Side-chain replacements in a nanobody against an archaeal methyltransferase

The target is a class I SAM-dependent methyltransferase from the DPANN group, possibly a single domain of it: MTYYDEIADGYDDLHKEEQEKKLVLIKKLISPSKNDLLLDVGCGSGISTRFWDCDRVGIDPSQKLIEIAIDKDGKGRYLVGSAESMPFKNCEFDFVISVSAIHNFKDYVKGLQEMHRVGKGTFVFSVLKKSAKFSQIMQAIMMNFPVQRIIKQEKDVVFLATATLSKTKFPELSK

The starting nanobody, numbered sequentially along its chain, is: QVQLVESGGGLVQPGRSLRLSCAASGYILSDDFSAWYRQAPGKQRELVASILDEVFITYADSVKGRFTISRDNGKNTVYLQMNSLKPEDTAVYYCNVGVNEYWGQGTQVTVSS

In silico complex, binder last:
Amino acid sequence: MTYYDEIADGYDDLHKEEQEKKLVLIKKLISPSKNDLLLDVGCGSGISTRFWDCDRVGIDPSQKLIEIAIDKDGKGRYLVGSAESMPFKNCEFDFVISVSAIHNFKDYVKGLQEMHRVGKGTFVFSVLKKSAKFSQIMQAIMMNFPVQRIIKQEKDVVFLATATLSKTKFPELSK
Amino acid sequence: QVQLVESGGGLVQPGRSLRLSCAASGYILSDDFSAWYRQAPGKQRELVASILDEVFITYADSVKGRFTISRDNGKNTVYLQMNSLKPEDTAVYYCNVGVNEYWGQGTQVTVSS
Repeated sequence: MTYYDEIADGYDDLHKEEQEKKLVLIKKLISPSKNDLLLDVGCGSGISTRFWDCDRVGIDPSQKLIEIAIDKDGKGRYLVGSAESMPFKNCEFDFVISVSAIHNFKDYVKGLQEMHRVGKGTFVFSVLKKSAKFSQIMQAIMMNFPVQRIIKQEKDVVFLATATLSKTKFPELSK
Repeated sequence: QVQLVESGGGLVQPGRSLRLSCAASGYILSDDFSAWYRQAPGKQRELVASILDEVFITYADSVKGRFTISRDNGKNTVYLQMNSLKPEDTAVYYCNVGVNEYWGQGTQVTVSS
């Protein structure tokens, strides 16, 4: 109990400040209601998941990080799994987020495809700028999602993509 | 107060080149998102190229290697150099800054033999 609790607390404290800066920004972009369902892909220790007061699910390939997430958030549901093949139904989640995790996916194209599949149409991607894969990940996001906002943050670029605005075609020319 | 002035479109033969320009006023392009989109008759608008922080550049697969997006922050202008033009490049091209925030009125590019 004590050793893992001490490591869990230290890990959580180290990452909490960095993640909270990004999450404050993301909260300006999406506002899940209590009954909305949110998926956090690459959730790590769950900081970006438990931030939200809604039905929340986190998935991460690290069993150790998932154990921390479960310990810290008794109301969330957390699964050990990969982004590339998620055990969720099509169009299951009102919100799908991934915070500073996509660069670590084994296959980010498949991971993005799976996120698109399981989401109802609202996505937030926070992508680490210093990743060697950043330009390729941005390319995949911009080409495959209806991106509505791009916001630069200290370490990440944040993309908001929402299908709700997809029914709003390019406006007719105003004179 | 924000104004985007597009220019450089026209009618050209296949294999030729055009350079589109989008000069912004009332909006500073540096350190922000700029993009070119196009819409052909009967098709959805599609992203052609985008640039963020002068280093993060994306291209549609259909234009990769032929088109180049660039930005001159001193002139507050984003460009699209279009080489080896094909009939399927025929569309109205739109400048976008701030991701859906501001749009130009569009410039017609027609590639026809």

Every complex here is a computed model, and each effect on binding is read from those models rather than measured.

Variant 1. We begin with the starting nanobody as the parent and make two replacements, Phe33Val in CDR1 and Val99Asp in CDR3. Phe33 rests on the target's Met138, Met142 and Ile150, and Val99 on its Val147, Gln148 and Ile150. Computed binding goes down sharply, and no reliable pose emerges. Shrinking one hydrophobic contact and putting a charge into another could each be costly.

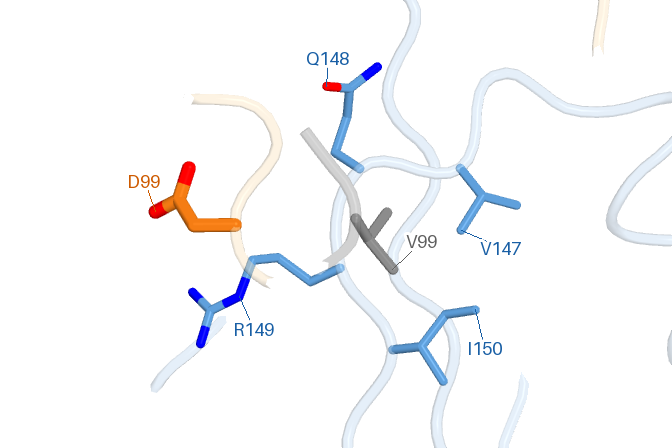
Val99Asp on the parent's pose near target Val147, Gln148, Arg149 and Ile150, with the old side chain gray, the new one orange and target residues blue. Throughout, dashed lines are the polar contacts of just the one model drawn; the text goes by what most predictions agree on, which may be fewer bonds.

Variant 2. Next come Leu52Ser and Tyr59Gly in CDR2. Leu52 touches the target's Met138, Lys152 and Val157, while the backbone of Tyr59 hydrogen-bonds to target Gln139. The predicted effect is strongly negative, with the nanobody's placement left uncertain. Serine offers little nonpolar surface and glycine may loosen the backbone, but we cannot separate the two.

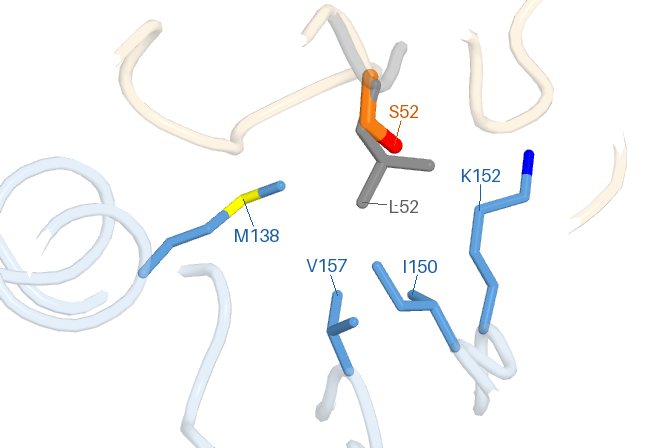
Leu52Ser, laid onto the parent's pose, with target Met138, Ile150, Lys152 and Val157.

Variant 3. Leu52Glu and Asp53Leu exchange the order of a hydrophobic residue and an acid. In the parent, Leu52 lies against target Met138, Lys152 and Val157, and Asp53 forms a salt bridge with that lysine. This variant comes out far behind in the prediction, without a dependable pose. Having an acid somewhere near the lysine is apparently not enough.

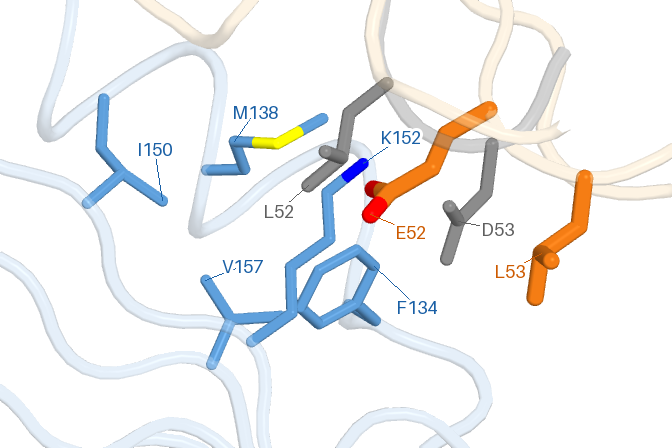
Leu52Glu and Asp53Leu with target Phe134, Met138, Ile150, Lys152 and Val157.

Variant 4. Now take Asp53Glu with Phe56Tyr, both in CDR2. Asp53 pairs with the target's Lys152, and Phe56 leans on its Lys129 and Phe134. Computed binding is essentially unchanged, so we keep the parent. Glu53 still touches Lys152, though without the salt bridge, and Tyr56 retains only Phe134. These conservative replacements may both be tolerated, or their effects may cancel.

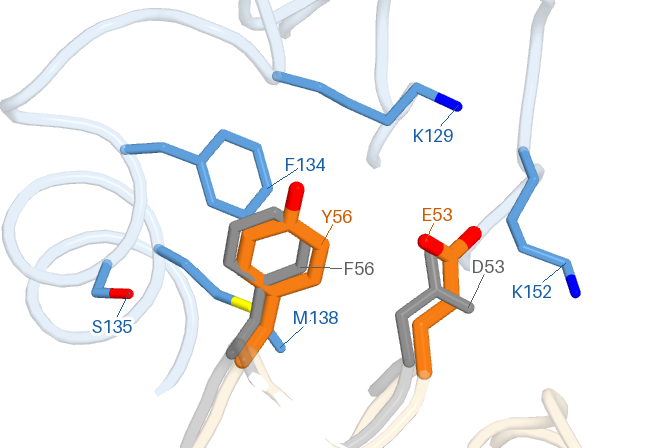
Phe56Tyr and Asp53Glu with target Lys129, Phe134, Ser135, Met138 and Lys152.

Variant 5. Phe33Ala removes the ring that covers target Met138, Met142 and Ile150, while Val99Phe adds a ring where valine meets target Val147, Gln148 and Ile150. The prediction puts this pair well behind and gives no trustworthy arrangement. Alanine may leave a hollow, phenylalanine may crowd its neighbors, or both.

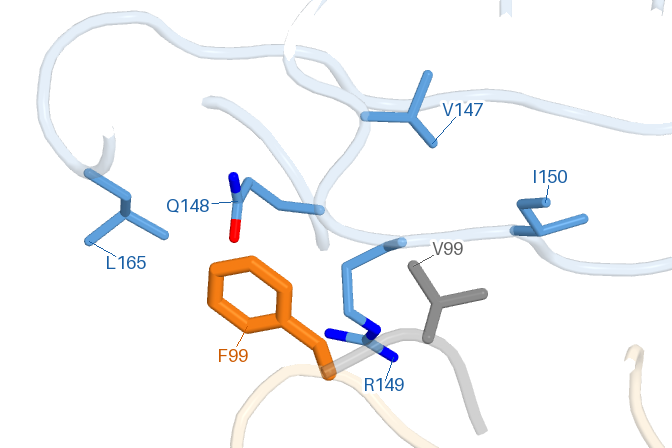
Val99Phe, laid onto the parent's pose, with target Val147, Gln148, Arg149, Ile150 and Leu165.

Variant 6. Here we have Thr58Met in CDR2 and Asn100Leu in CDR3. Thr58 contacts the target's Met138 and Gln139, and Asn100 hydrogen-bonds to its Gln148 and the backbone of its Val147. Computed binding goes down a long way, and the pose is unresolved. A leucine side chain cannot make hydrogen bonds, and methionine may be too long for its site.

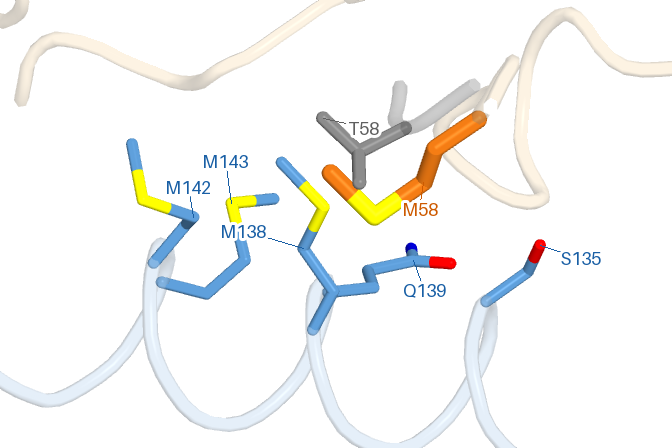
Thr58Met with target Ser135, Met138, Gln139, Met142 and Met143.

Variant 7. Asp53His alone replaces the acid that pairs with target Lys152. The predicted effect is negative, and the model no longer settles on a pose. Histidine is mostly uncharged at neutral pH, so losing the attraction to the lysine is the likely cause.

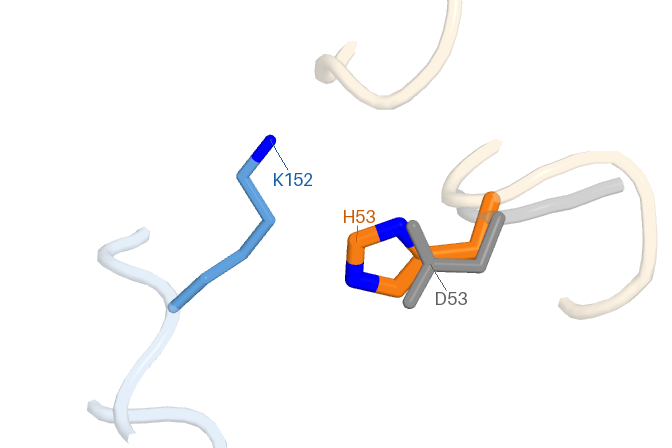
Asp53His with target Lys152.

Variant 8. We combine Phe33Leu, at the contact with target Met138, Met142 and Ile150, and Thr58Asn, at the contact with target Met138 and Gln139. The result comes out far behind in the prediction, with no credible pose. Leucine may be too small to stand in for the ring, although asparagine's different shape and greater polarity could equally be responsible.

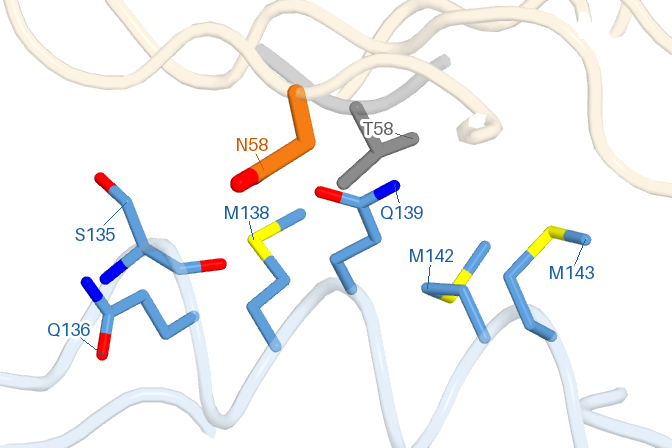
Thr58Asn with target Ser135, Gln136, Met138, Gln139, Met142 and Met143.

Variant 9. Val55Asp changes a CDR2 residue that only grazes the target's Ser135. Computed binding goes up, and this variant becomes the parent. Asp55 has no persistent target contact, but the nanobody repositions, bringing framework Gln39, Leu47 and Tyr94 against target Leu173, Gln139 and Pro171, respectively. The nanobody's Asp31 and Asn100 lose hydrogen bonds to target Lys152 and Gln148, and its Thr58 leaves target Gln139. The benefit seems indirect, and the contacts do not explain it.

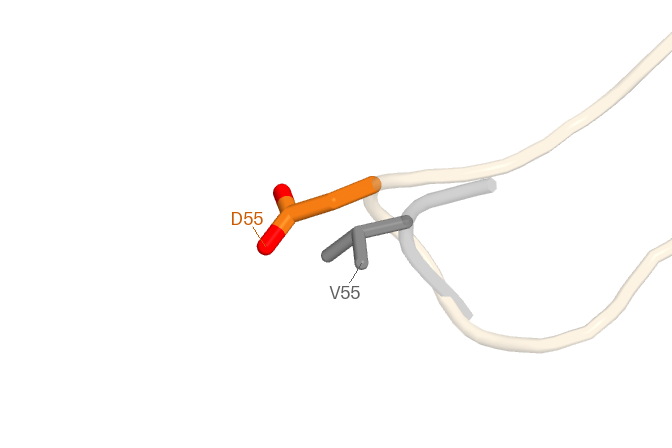
Val55Asp, with the previous nanobody laid onto the new pose and no target residue near enough to draw.

Variant 10. With Asp55 in place, we make Asp53Glu by itself, lengthening the acid that pairs with target Lys152. It comes out ahead in the prediction and is carried forward. Glu53 keeps the salt bridge, and Asp55 now forms another to the same lysine. The nanobody's Leu47 trades target Gln139 for Met138, and its Thr58 gains target Phe134. The extra methylene probably lets the loop sit so that both acids reach the lysine.

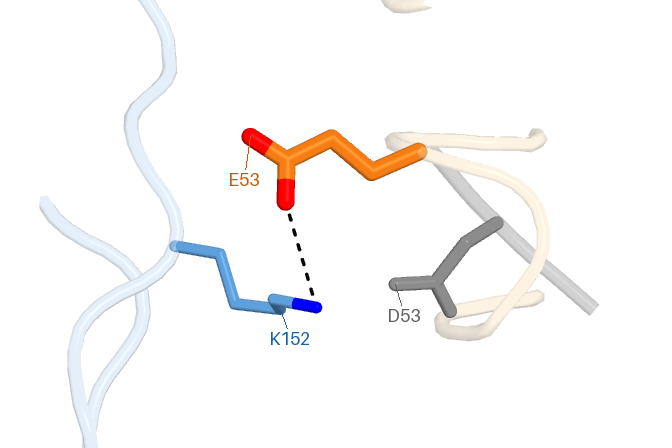
Asp53Glu with target Lys152.

Variant 11. Thr58Val exchanges a hydroxyl for a methyl group where the parent touches the target's Phe134, Ser135 and Met138. The predicted effect is large and negative. The pose shifts, and Val58 now meets target Met138, Gln139 and Met142. Some new contacts appear elsewhere, but the nanobody's Phe33 and Leu47 lose target Met138, and its Tyr37 loses target Met143. Since the two side chains are similar in size, the hydroxyl may help hold the nanobody in register.

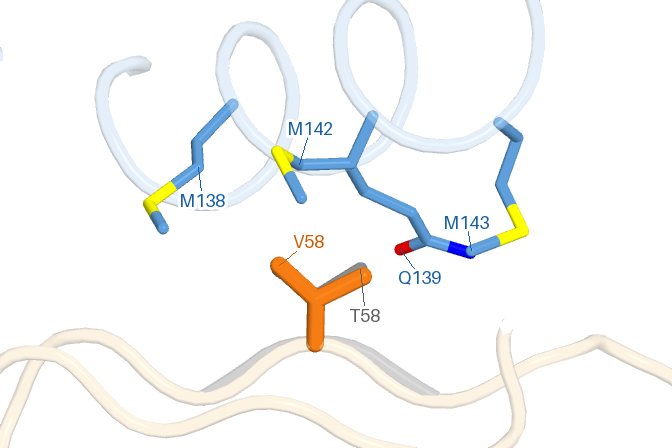
Thr58Val, with the parent laid onto the new pose, and target Met138, Gln139, Met142 and Met143.

Variant 12. Leu29Ile in CDR1 and Glu101Lys in CDR3 replace two residues with no lasting target contact. Computed binding goes up, and both pass into the new parent. Neither new residue holds a contact either. Elsewhere, the nanobody's Leu52 gains target Ile150 and its Asp61 gains target Gln136, while its Thr58 loses target Ser135. Loop shape or overall charge might matter, but we cannot credit either replacement alone.

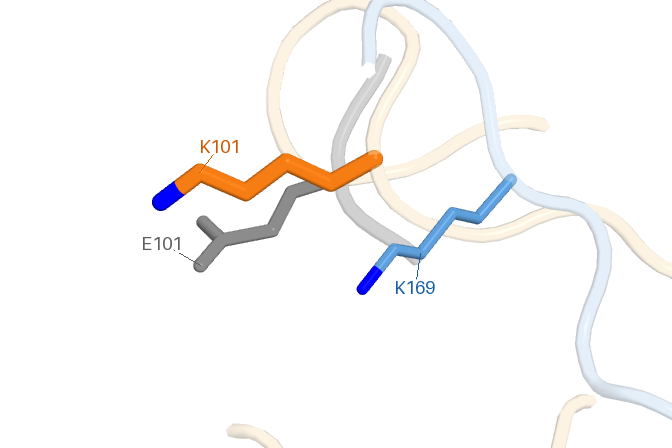
Glu101Lys with target Lys169.

Variant 13. Phe33Tyr adds a hydroxyl to the ring on target Met138, Met142 and Ile150, and Glu53Arg reverses the charge facing target Lys152. In the prediction, the pair comes out far behind. Arg53 makes no stable target contact, and both Tyr33 and the nanobody's Leu47 lose target Met142. Repulsion from the lysine would fit the other results at position 53, though the hydroxyl may also disturb the methionine contact.

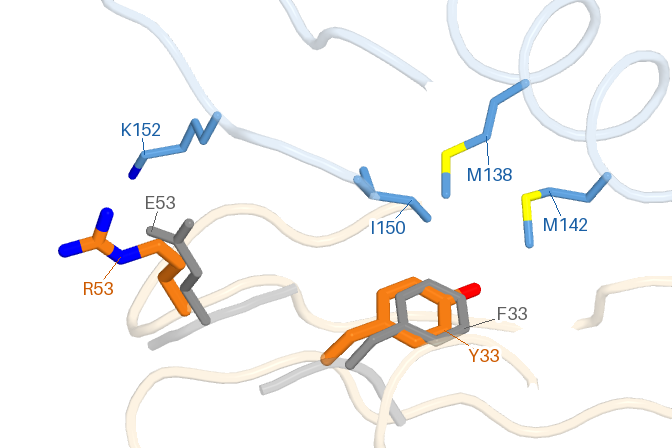
Phe33Tyr and Glu53Arg with target Met138, Met142, Ile150 and Lys152.

Variant 14. Ser50Leu enlarges a CDR2 residue that just brushes the target's Met138. The predicted effect is negative. Leu50 does pack against that methionine, and the nanobody's Thr58 and Tyr59 gain hydrogen bonds to target Ser135. However, its Phe33 loses Met138 and its Asp61 loses target Gln136. The leucine seems to compete with the ring for the same surface.

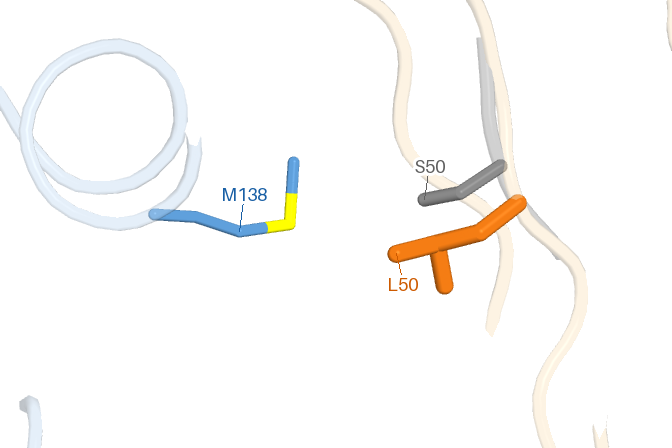
Ser50Leu with target Met138.

Variant 15. Leu52Pro changes the CDR2 residue lying against the target's Ile150 and Lys152. Computed binding goes down steeply. Pro52 touches only target Met138, and the nanobody's Asp61 loses target Gln136. Proline probably cannot reach the strand as leucine does, and it may also distort the loop that carries the two acids.

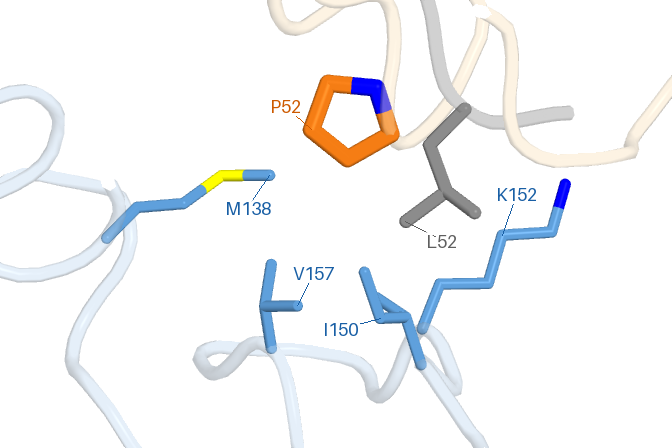
Leu52Pro with target Met138, Ile150, Lys152 and Val157.

The best design overall is variant 12, which carries Leu29Ile, Asp53Glu, Val55Asp and Glu101Lys and comes out far ahead of the start in the prediction: QVQLVESGGGLVQPGRSLRLSCAASGYIISDDFSAWYRQAPGKQRELVASILEEDFITYADSVKGRFTISRDNGKNTVYLQMNSLKPEDTAVYYCNVGVNKYWGQGTQVTVSS

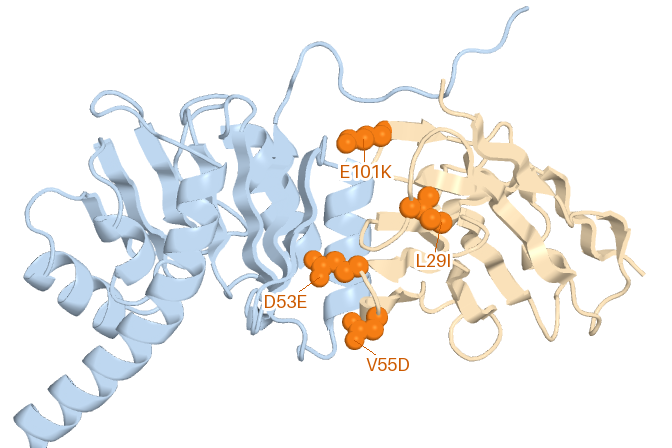
The final complex, with the target pale blue, the nanobody pale orange and side chains that differ from the start as orange spheres.

So what does this target want? The predictions favor hydrophobic cover for its helix and neighboring strands. The nanobody's Phe33 spans target Met138, Met142 and Ile150, flanked by framework Tyr37 and Leu47 on target Met143 and Met142. Its Leu52 and Val99 share target Ile150, Phe56 lies on target Phe134 and Val157, and Trp103 meets target Phe170 and Pro171. Phe33 and Val99 only ever change alongside other residues, so their individual importance remains an inference.

Around that core, the predictions favor acids facing target Lys152, ideally Glu53 with Asp55, along with threonine at nanobody position 58 and a small residue at 50. The nanobody's Asn100 and Asp61 supply hydrogen bonds to the target's Val147 backbone and Gln136. The models argue against removing or reversing the charge at nanobody position 53, giving up leucine at 52, exchanging the hydroxyl at 58 for a methyl, or adding bulk at 50 that may crowd Phe33 away from the target's Met138.